The target is a DUF3037 domain-containing protein from Rhodothermales.

Target sequence: MPAFDYALVRAVWVPTGDAVTVGVLLQCRQARFLDVRLADGADAAARLGLDAALLGRSLGSVRQIVQGGAEAGPVGRLPPSERFHFLTAVRSTALQTTAVRTGVTDDPAAALDRIAHSVLGTRAEEASGLGTSPPASRV

Starting minibinder: MTEKEKKERALSIAKILLEENELNEKIINTKPEAKKYFEEMKKIVASDDPDMKKFEKVMKKFDKALGINEASIYEKFSKQ

Computed backbone of the complex, before any changes:
């Protein structure tokens, strides 16, 4: 089964390190799959004392970078694996990821949905990344 | 990459990192040096011909004043 990499997206109140998970980012290099599931961030912003509009904009920027293309600028034109590395690079700001973890799957979209359900529940907003092949059936 | 393409990528990354730091504005505003460098960085990227060598230098000072390390991301992805 192909290997995949994933990381949780976290909103962070930097002075204390308090964090709320707001998404899941996953790539499968063999399938040229890159996608993300994001919560809208309003609850996380309220719990952490962050500006909700700014957090929402930053999550939107993550979504655009995952999708790639012209709207995300030169960073959005990077190959999917480089966009994954940019998004998971260690940060000291209010929007960070966990360390990257690995697994194996025949269906990266299903793996992403399972992890997102586990960590976000039904609040996950579906995002479209670079789909280099038709999504596999979720059977 | 050409020098023009390198500058366009560097500018794009700088803008993303500044946007991410807007979320820290409450903290930045409590530290006068960090606020000064943050405003200087915003002026550089908004100028007609941004000096990205100067931006990187100011960003390192901003990181030190705020106790963070965002300049390493800029350096890694702007200079590939």
């Amino acid at each position: 089964m192909p290997a995949f990499d994933y990381a949780l997206v976290r909103a962070v109140w930097v002075p204390t390190g308090d964090a709320v998970t707001v998404g899941v980012l996953l790539q499968c290099r063999q399938a040229r799959f890159l996608d993300v599931r994001l919560a809208d961030g309003a609850d996380a912003a309220a719990r952490l004392g962050l500006d909700a509009a700014l957090l929402g904009r930053s999550l939107g920027s993550v979504r655009q970078i995952v999708q790639g293309g012209a709207e995300a600028g030169p960073v959005g034109r990077l190959p999917p694996s480089e966009r994954f590395h940019f998004l998971t690079a260690v940060r000291s700001t209010a929007l960070q990821t966990t360390a990257v973890r690995t697994g194996v799957t025949d269906d990266p979209a299903a793996a992403l949905d399972r992890i997102a359900h586990s960590v976000l529940g039904t609040r996950a907003e579906e995002a479209s990344g670079l789909g280099t092949s038709p999504p596999a059936s979720r059977v | 990459m050409t020098e023009k393409e390198k500058k366009e990528r560097a500018l794009s990354i700088a803008k993303i990192l500044l946007e991410e730091n807007e979320l820290n504005e409450k903290i930045i505003n409590t530290k006068p040096e960090a606020k000064k460098y943050f405003e200087e960085m915003k002026k550089i990227v908004a100028s007609d011909d941004p000096d990205m060598k100067k931006f990187e230098k100011v960003m390192k000072k901003f990181d030190k004043a705020l106790g963070i390390n965002e300049a390493s991301i800029y350096e890694k992805f702007s200079k590939q």

All structures here are computer models, and every effect on binding is predicted by scoring them rather than measured.

## Design 1: L23F, N24E, E70L

With L23F, N24E and E70L in the binder, predicted affinity decreases sharply. In the starting design, the current lead, L23 on helix 1 sits against the target's hydrophobic L54, L55 and A94. N24 grazes the target's S92–A94 loop, and E70 on helix 4 hydrogen-bonds to that loop's backbone at S92. Phenylalanine might crowd the first site, and leucine cannot make a side-chain hydrogen bond, but the variant has no reliable placement and the three effects cannot be separated.

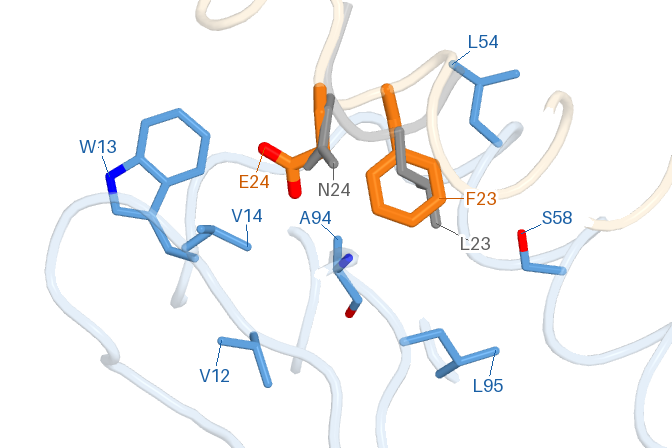
L23F and N24E near target W13, L54 and A94, with old side chains gray, new ones orange and target residues blue. In every panel, a dashed line is a polar contact in that particular model; the text follows the consensus of the predictions, so the two can differ.

## Design 2: I68V

I68V leaves predicted affinity essentially unchanged. This binder loop residue still touches target S92 when one carbon shorter, although binder E70 loses its hydrogen bond there. Neither difference seems important, and the current lead stays.

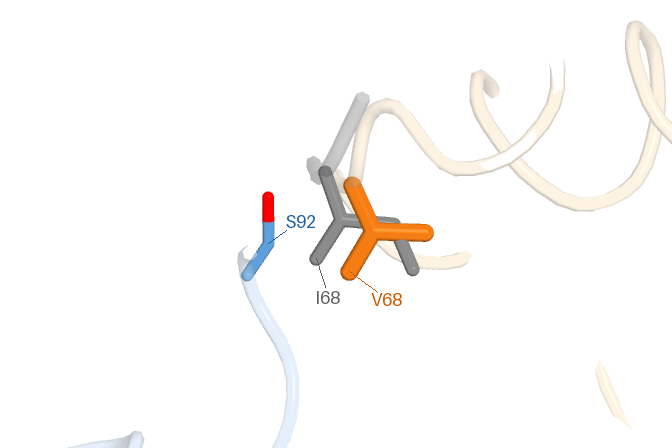
I68V beside target S92.

## Design 3: F77L

The F77L variant is predicted to bind much more weakly. F77, on binder helix 4, rests against H85 and F86 of a target helix, and with leucine the model finds no convincing complex. I infer that those two rings need a broad aromatic partner, which the smaller, branched leucine cannot replace.

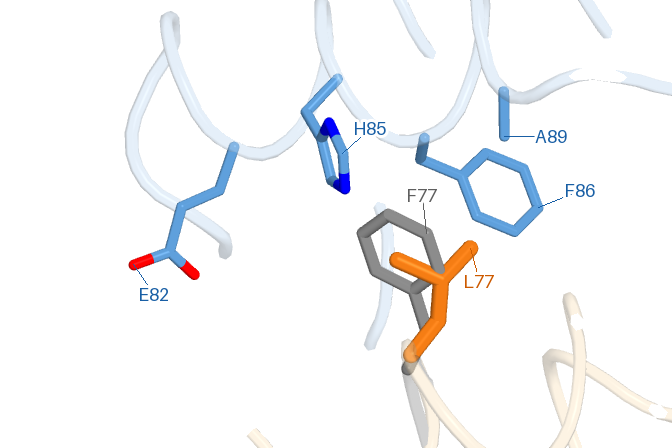
F77L with target E82, H85, F86 and A89.

## Design 4: I16A, E19Q, E20M

Combining I16A, E19Q and E20M makes the binder far inferior by the score. All three lie on helix 1. I16 covers the target's V75 and F86, E19 touches its R57 and hydrogen-bonds to S61, and E20 forms a salt bridge with its R91. The changes remove hydrophobic bulk and two negative charges together, and the binding mode becomes too uncertain to say which matters.

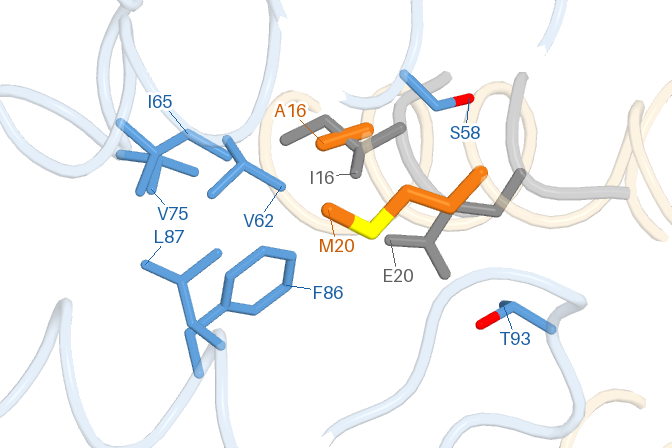
I16A and E20M near target S58, V75, F86 and T93.

## Design 5: I68M

Predicted affinity holds about level with I68M. The flexible methionine meets target S92 just as isoleucine and valine do, so this loop contact appears undemanding about shape. The current lead keeps I68.

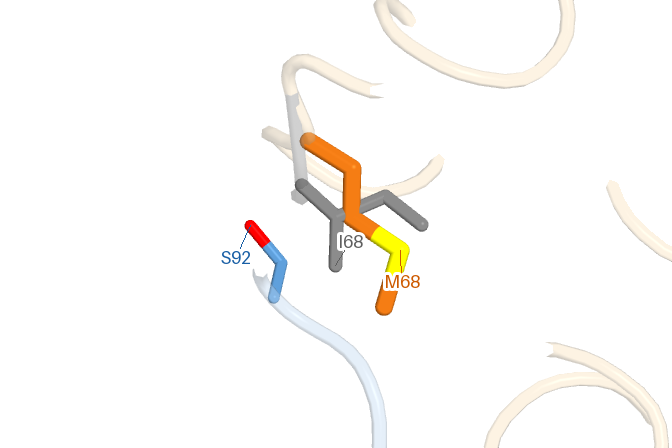
I68M next to target S92.

## Design 6: N24T

After N24T, predicted affinity is far lower. The binder's asparagine only brushes target V14, S92, T93 and A94, so its contacts hardly explain such a drop, and threonine yields no dependable complex to inspect. Possibly its branching close to the backbone suits this helical site poorly.

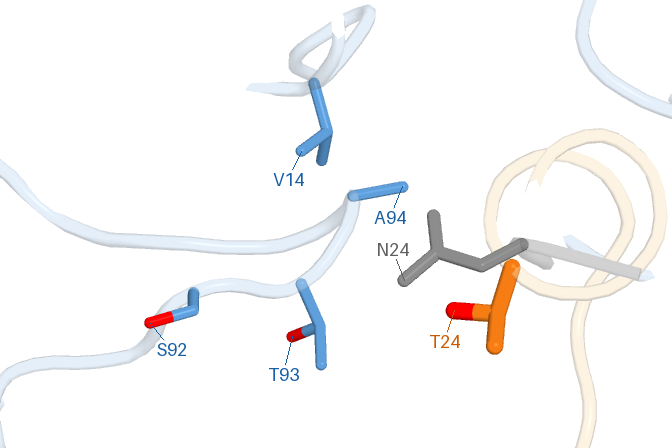
N24T laid onto the earlier design's pose, with target V14, S92, T93 and A94.

## Design 7: S12Y, E22Y, I73Q

S12Y, E22Y and I73Q together cause a large decrease in predicted affinity. On binder helix 1, S12 touches target P74 and E22 touches target L54. I73, on helix 4, nestles against the target's F86, A89 and R91. The tyrosines may be too bulky, or glutamine too polar for a largely greasy patch, but the variant cannot be placed with confidence and no single change can be blamed.

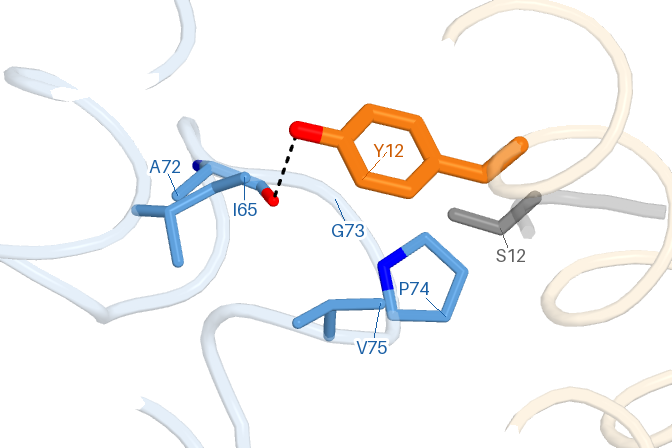
S12Y near target I65, A72, P74 and V75.

## Design 8: E20M

On its own, E20M is about equal to the current lead by the score and is not kept. The salt bridge to target R91 disappears, and methionine only skims the target's S58, R91 and T93. Meanwhile, binder N24 gains a hydrogen bond to the target's A94 backbone, which may compensate. This points to I16A, E19Q or the combination as the trouble in design 4.

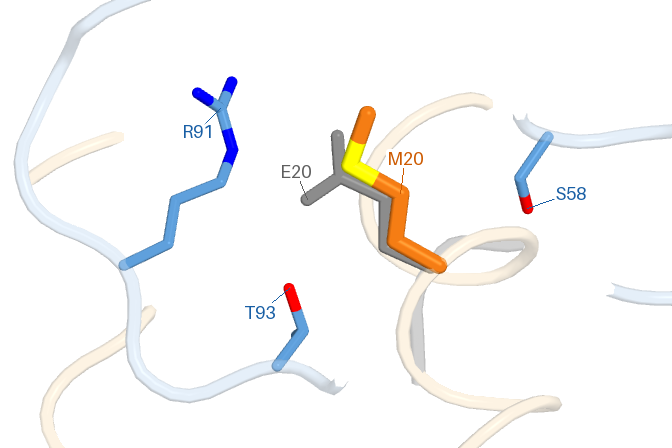
E20M among target S58, R91 and T93.

## Design 9: E20Q

E20Q also makes little difference to predicted affinity. Glutamine replaces the salt bridge to target R91 with a neutral hydrogen bond, while binder I16 picks up target I65 and binder I73 loses target F86. Position 20 apparently does not need its charge, though the current lead retains it.

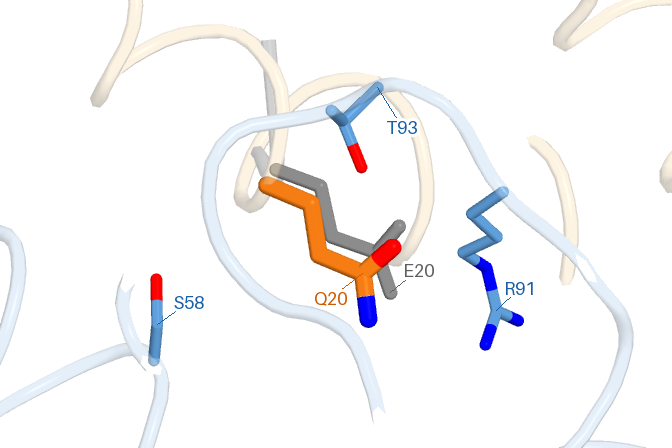
E20Q with target S58, R91 and T93.

## Design 10: S12I

With S12I, the binder is predicted to bind more weakly. The small serine fits against target P74, whereas isoleucine leaves the docking uncertain. A hydrophobic group might seem a natural partner for proline, but there may be little room here, which would also fit the tyrosine in design 7.

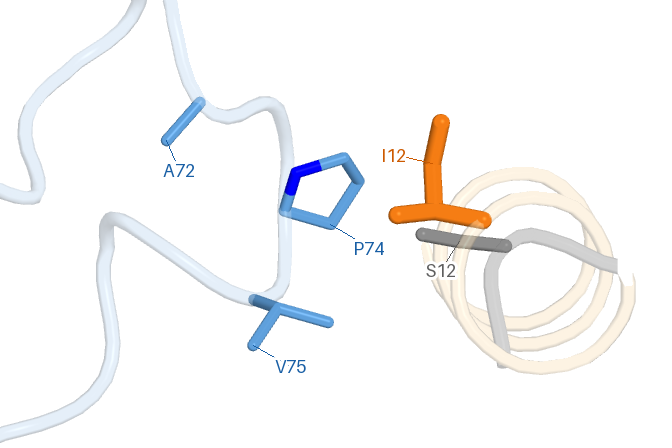
S12I beside target A72, P74 and V75.

## Design 11: E8I

Predicted affinity decreases with E8I. The glutamate, early in binder helix 1, hardly reaches target P74, and isoleucine makes fuller contact with it. That added contact does not explain the loss. Perhaps a charged, helix-friendly residue is more useful at this edge of the interface.

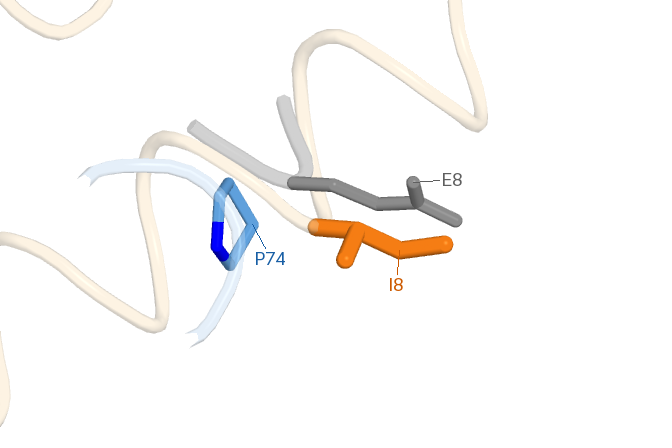
E8I next to target P74.

## Design 12: L66F

L66F is superior by the score and becomes the current lead. Neither leucine nor phenylalanine at this position on binder helix 3 touches the target consistently. The larger ring might firm up the binder's own packing, but the contacts offer no explanation.

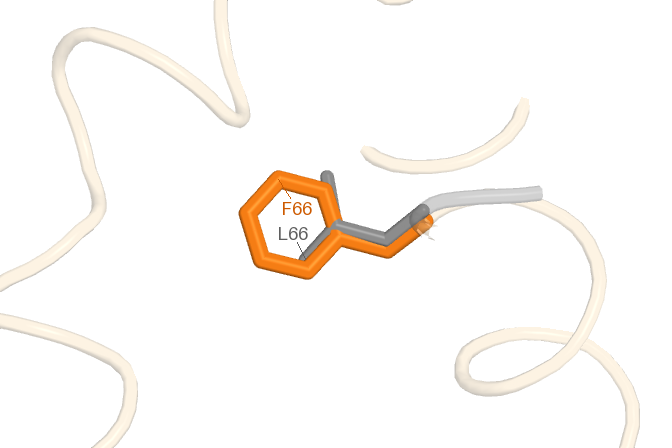
L66F, with no target residue close enough to be drawn.

## Design 13: I16L, E20Q, F77K

Adding I16L, E20Q and F77K to the current lead gives a much lower predicted affinity. Binder I16 normally meets target V75 and F86, E20 pairs with target R91, and F77 covers target H85 and F86. No trustworthy complex emerges for the variant. E20Q was tolerated earlier and F77 did not accept even leucine, so lysine is my main suspect, although the reshaped side chain at 16 could contribute.

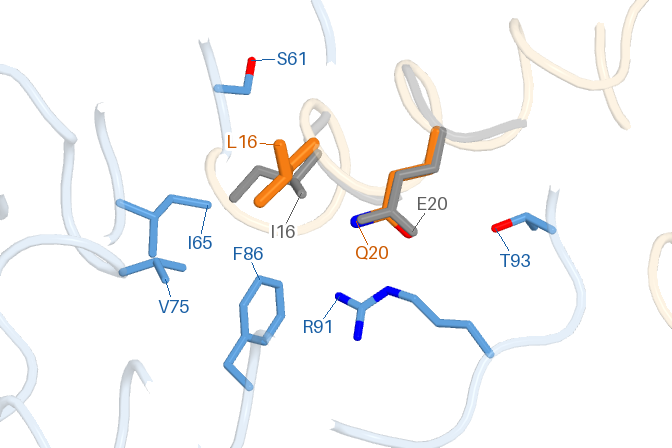
I16L and E20Q laid onto the earlier design's pose, near target V75, F86, R91 and T93.

## Design 14: N24D

Predicted affinity increases with N24D, which joins L66F in the current lead. Where asparagine made only glancing contact, aspartate settles against target T93 and A94 and hydrogen-bonds to the A94 backbone. Binder I13 loses its contact with target F86 along the way.

A carboxylate is a good acceptor for a backbone NH, and aspartate keeps asparagine's shape, so it plausibly anchors this loop. Geometry seems to matter too: threonine fared badly here, as did the combination containing the longer glutamate.

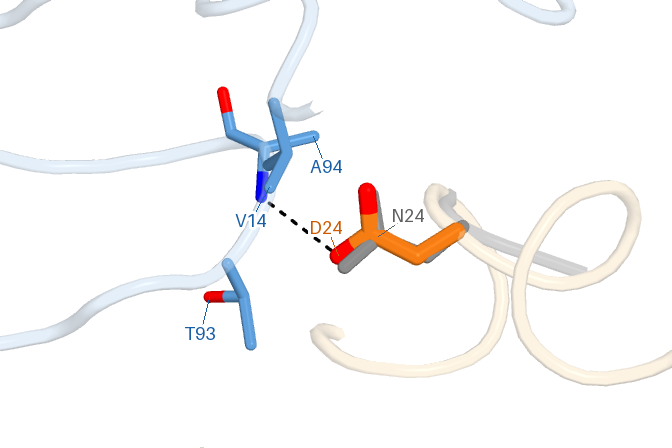
N24D with target V14, T93 and A94.

## Design 15: E70M

E70M is inferior by the score and is dropped. In the current lead, E70 only lightly touches target R91 and T93. Methionine makes no lasting target contact, and binder D24 loses its packing against target A94. Glutamate may help by holding a negative charge near the arginine, an inference consistent with the leucine in design 1.

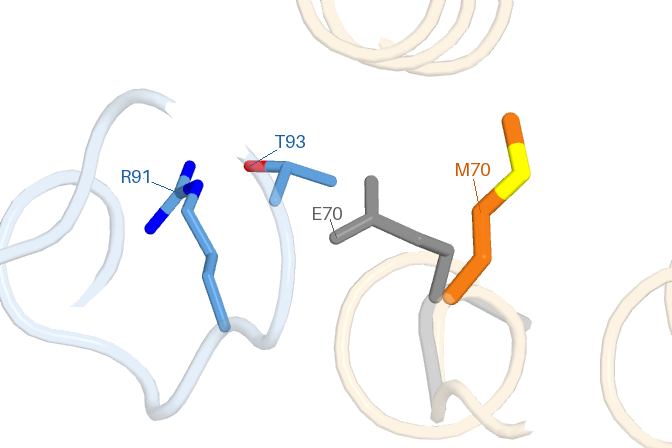
E70M near target R91 and T93.

## Design 16: N21F, I27V, M59L

With N21F, I27V and M59L, the binder is predicted to bind much more tightly, and all three are kept. On helix 1, F21 lies against target T93, which asparagine scarcely reached, and the smaller V27 preserves isoleucine's contacts with target W13 and P15. Position 59, on helix 3, has no regular target contact before or after.

Elsewhere, binder I13 regains target F86, K26 hydrogen-bonds to the target's G49 backbone, and E70 leans on target R91. The new aromatic contact is a tempting explanation, but none of these changes is tested alone.

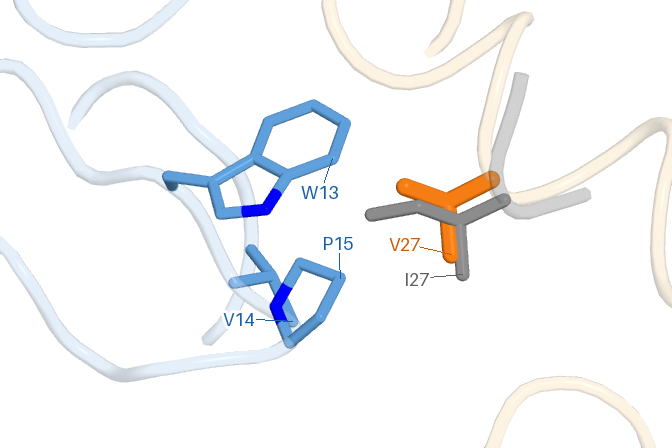
I27V with target W13, V14 and P15.

## What the predictions favor

The best design overall is design 16, carrying N21F, N24D, I27V, M59L and L66F. Its interface is modelled with confidence, and its predicted affinity is far higher than that of the start.

Final sequence: MTEKEKKERALSIAKILLEEFELDEKVINTKPEAKKYFEEMKKIVASDDPDMKKFEKVLKKFDKAFGINEASIYEKFSKQ

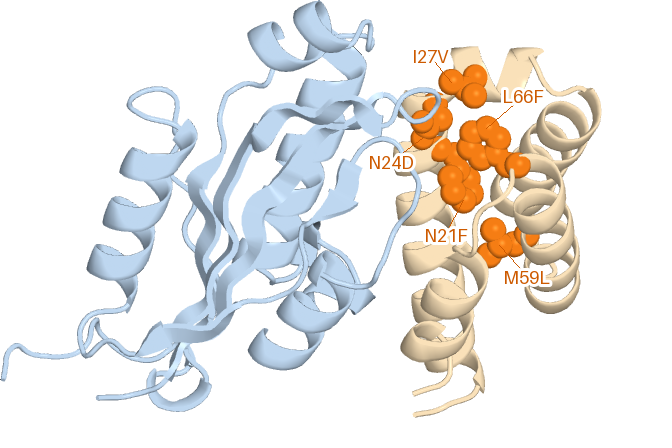
The final complex, with the target pale blue, the binder pale orange and side chains that differ from the start as orange spheres.

The predictions favor hydrophobic coverage of target F86 and its surroundings by binder I13, I16, I73 and an aromatic F77. Binder L23 and V27 add nonpolar contacts at target L54/L55 and W13/P15. Of these, only F77 is tested by itself.

Along the target's R91–A94 loop, they favor a short hydrogen-bond acceptor, aspartate, at binder position 24 and glutamate at 70, with F21 against T93 as part of a successful combination. Binder positions 20 and 68 tolerate the substitutions tried, while F66 helps without steady target contact.

The changes to avoid are removing the ring at 77, placing threonine at 24, making 70 hydrophobic, and putting isoleucine at 8 or 12, beside target P74.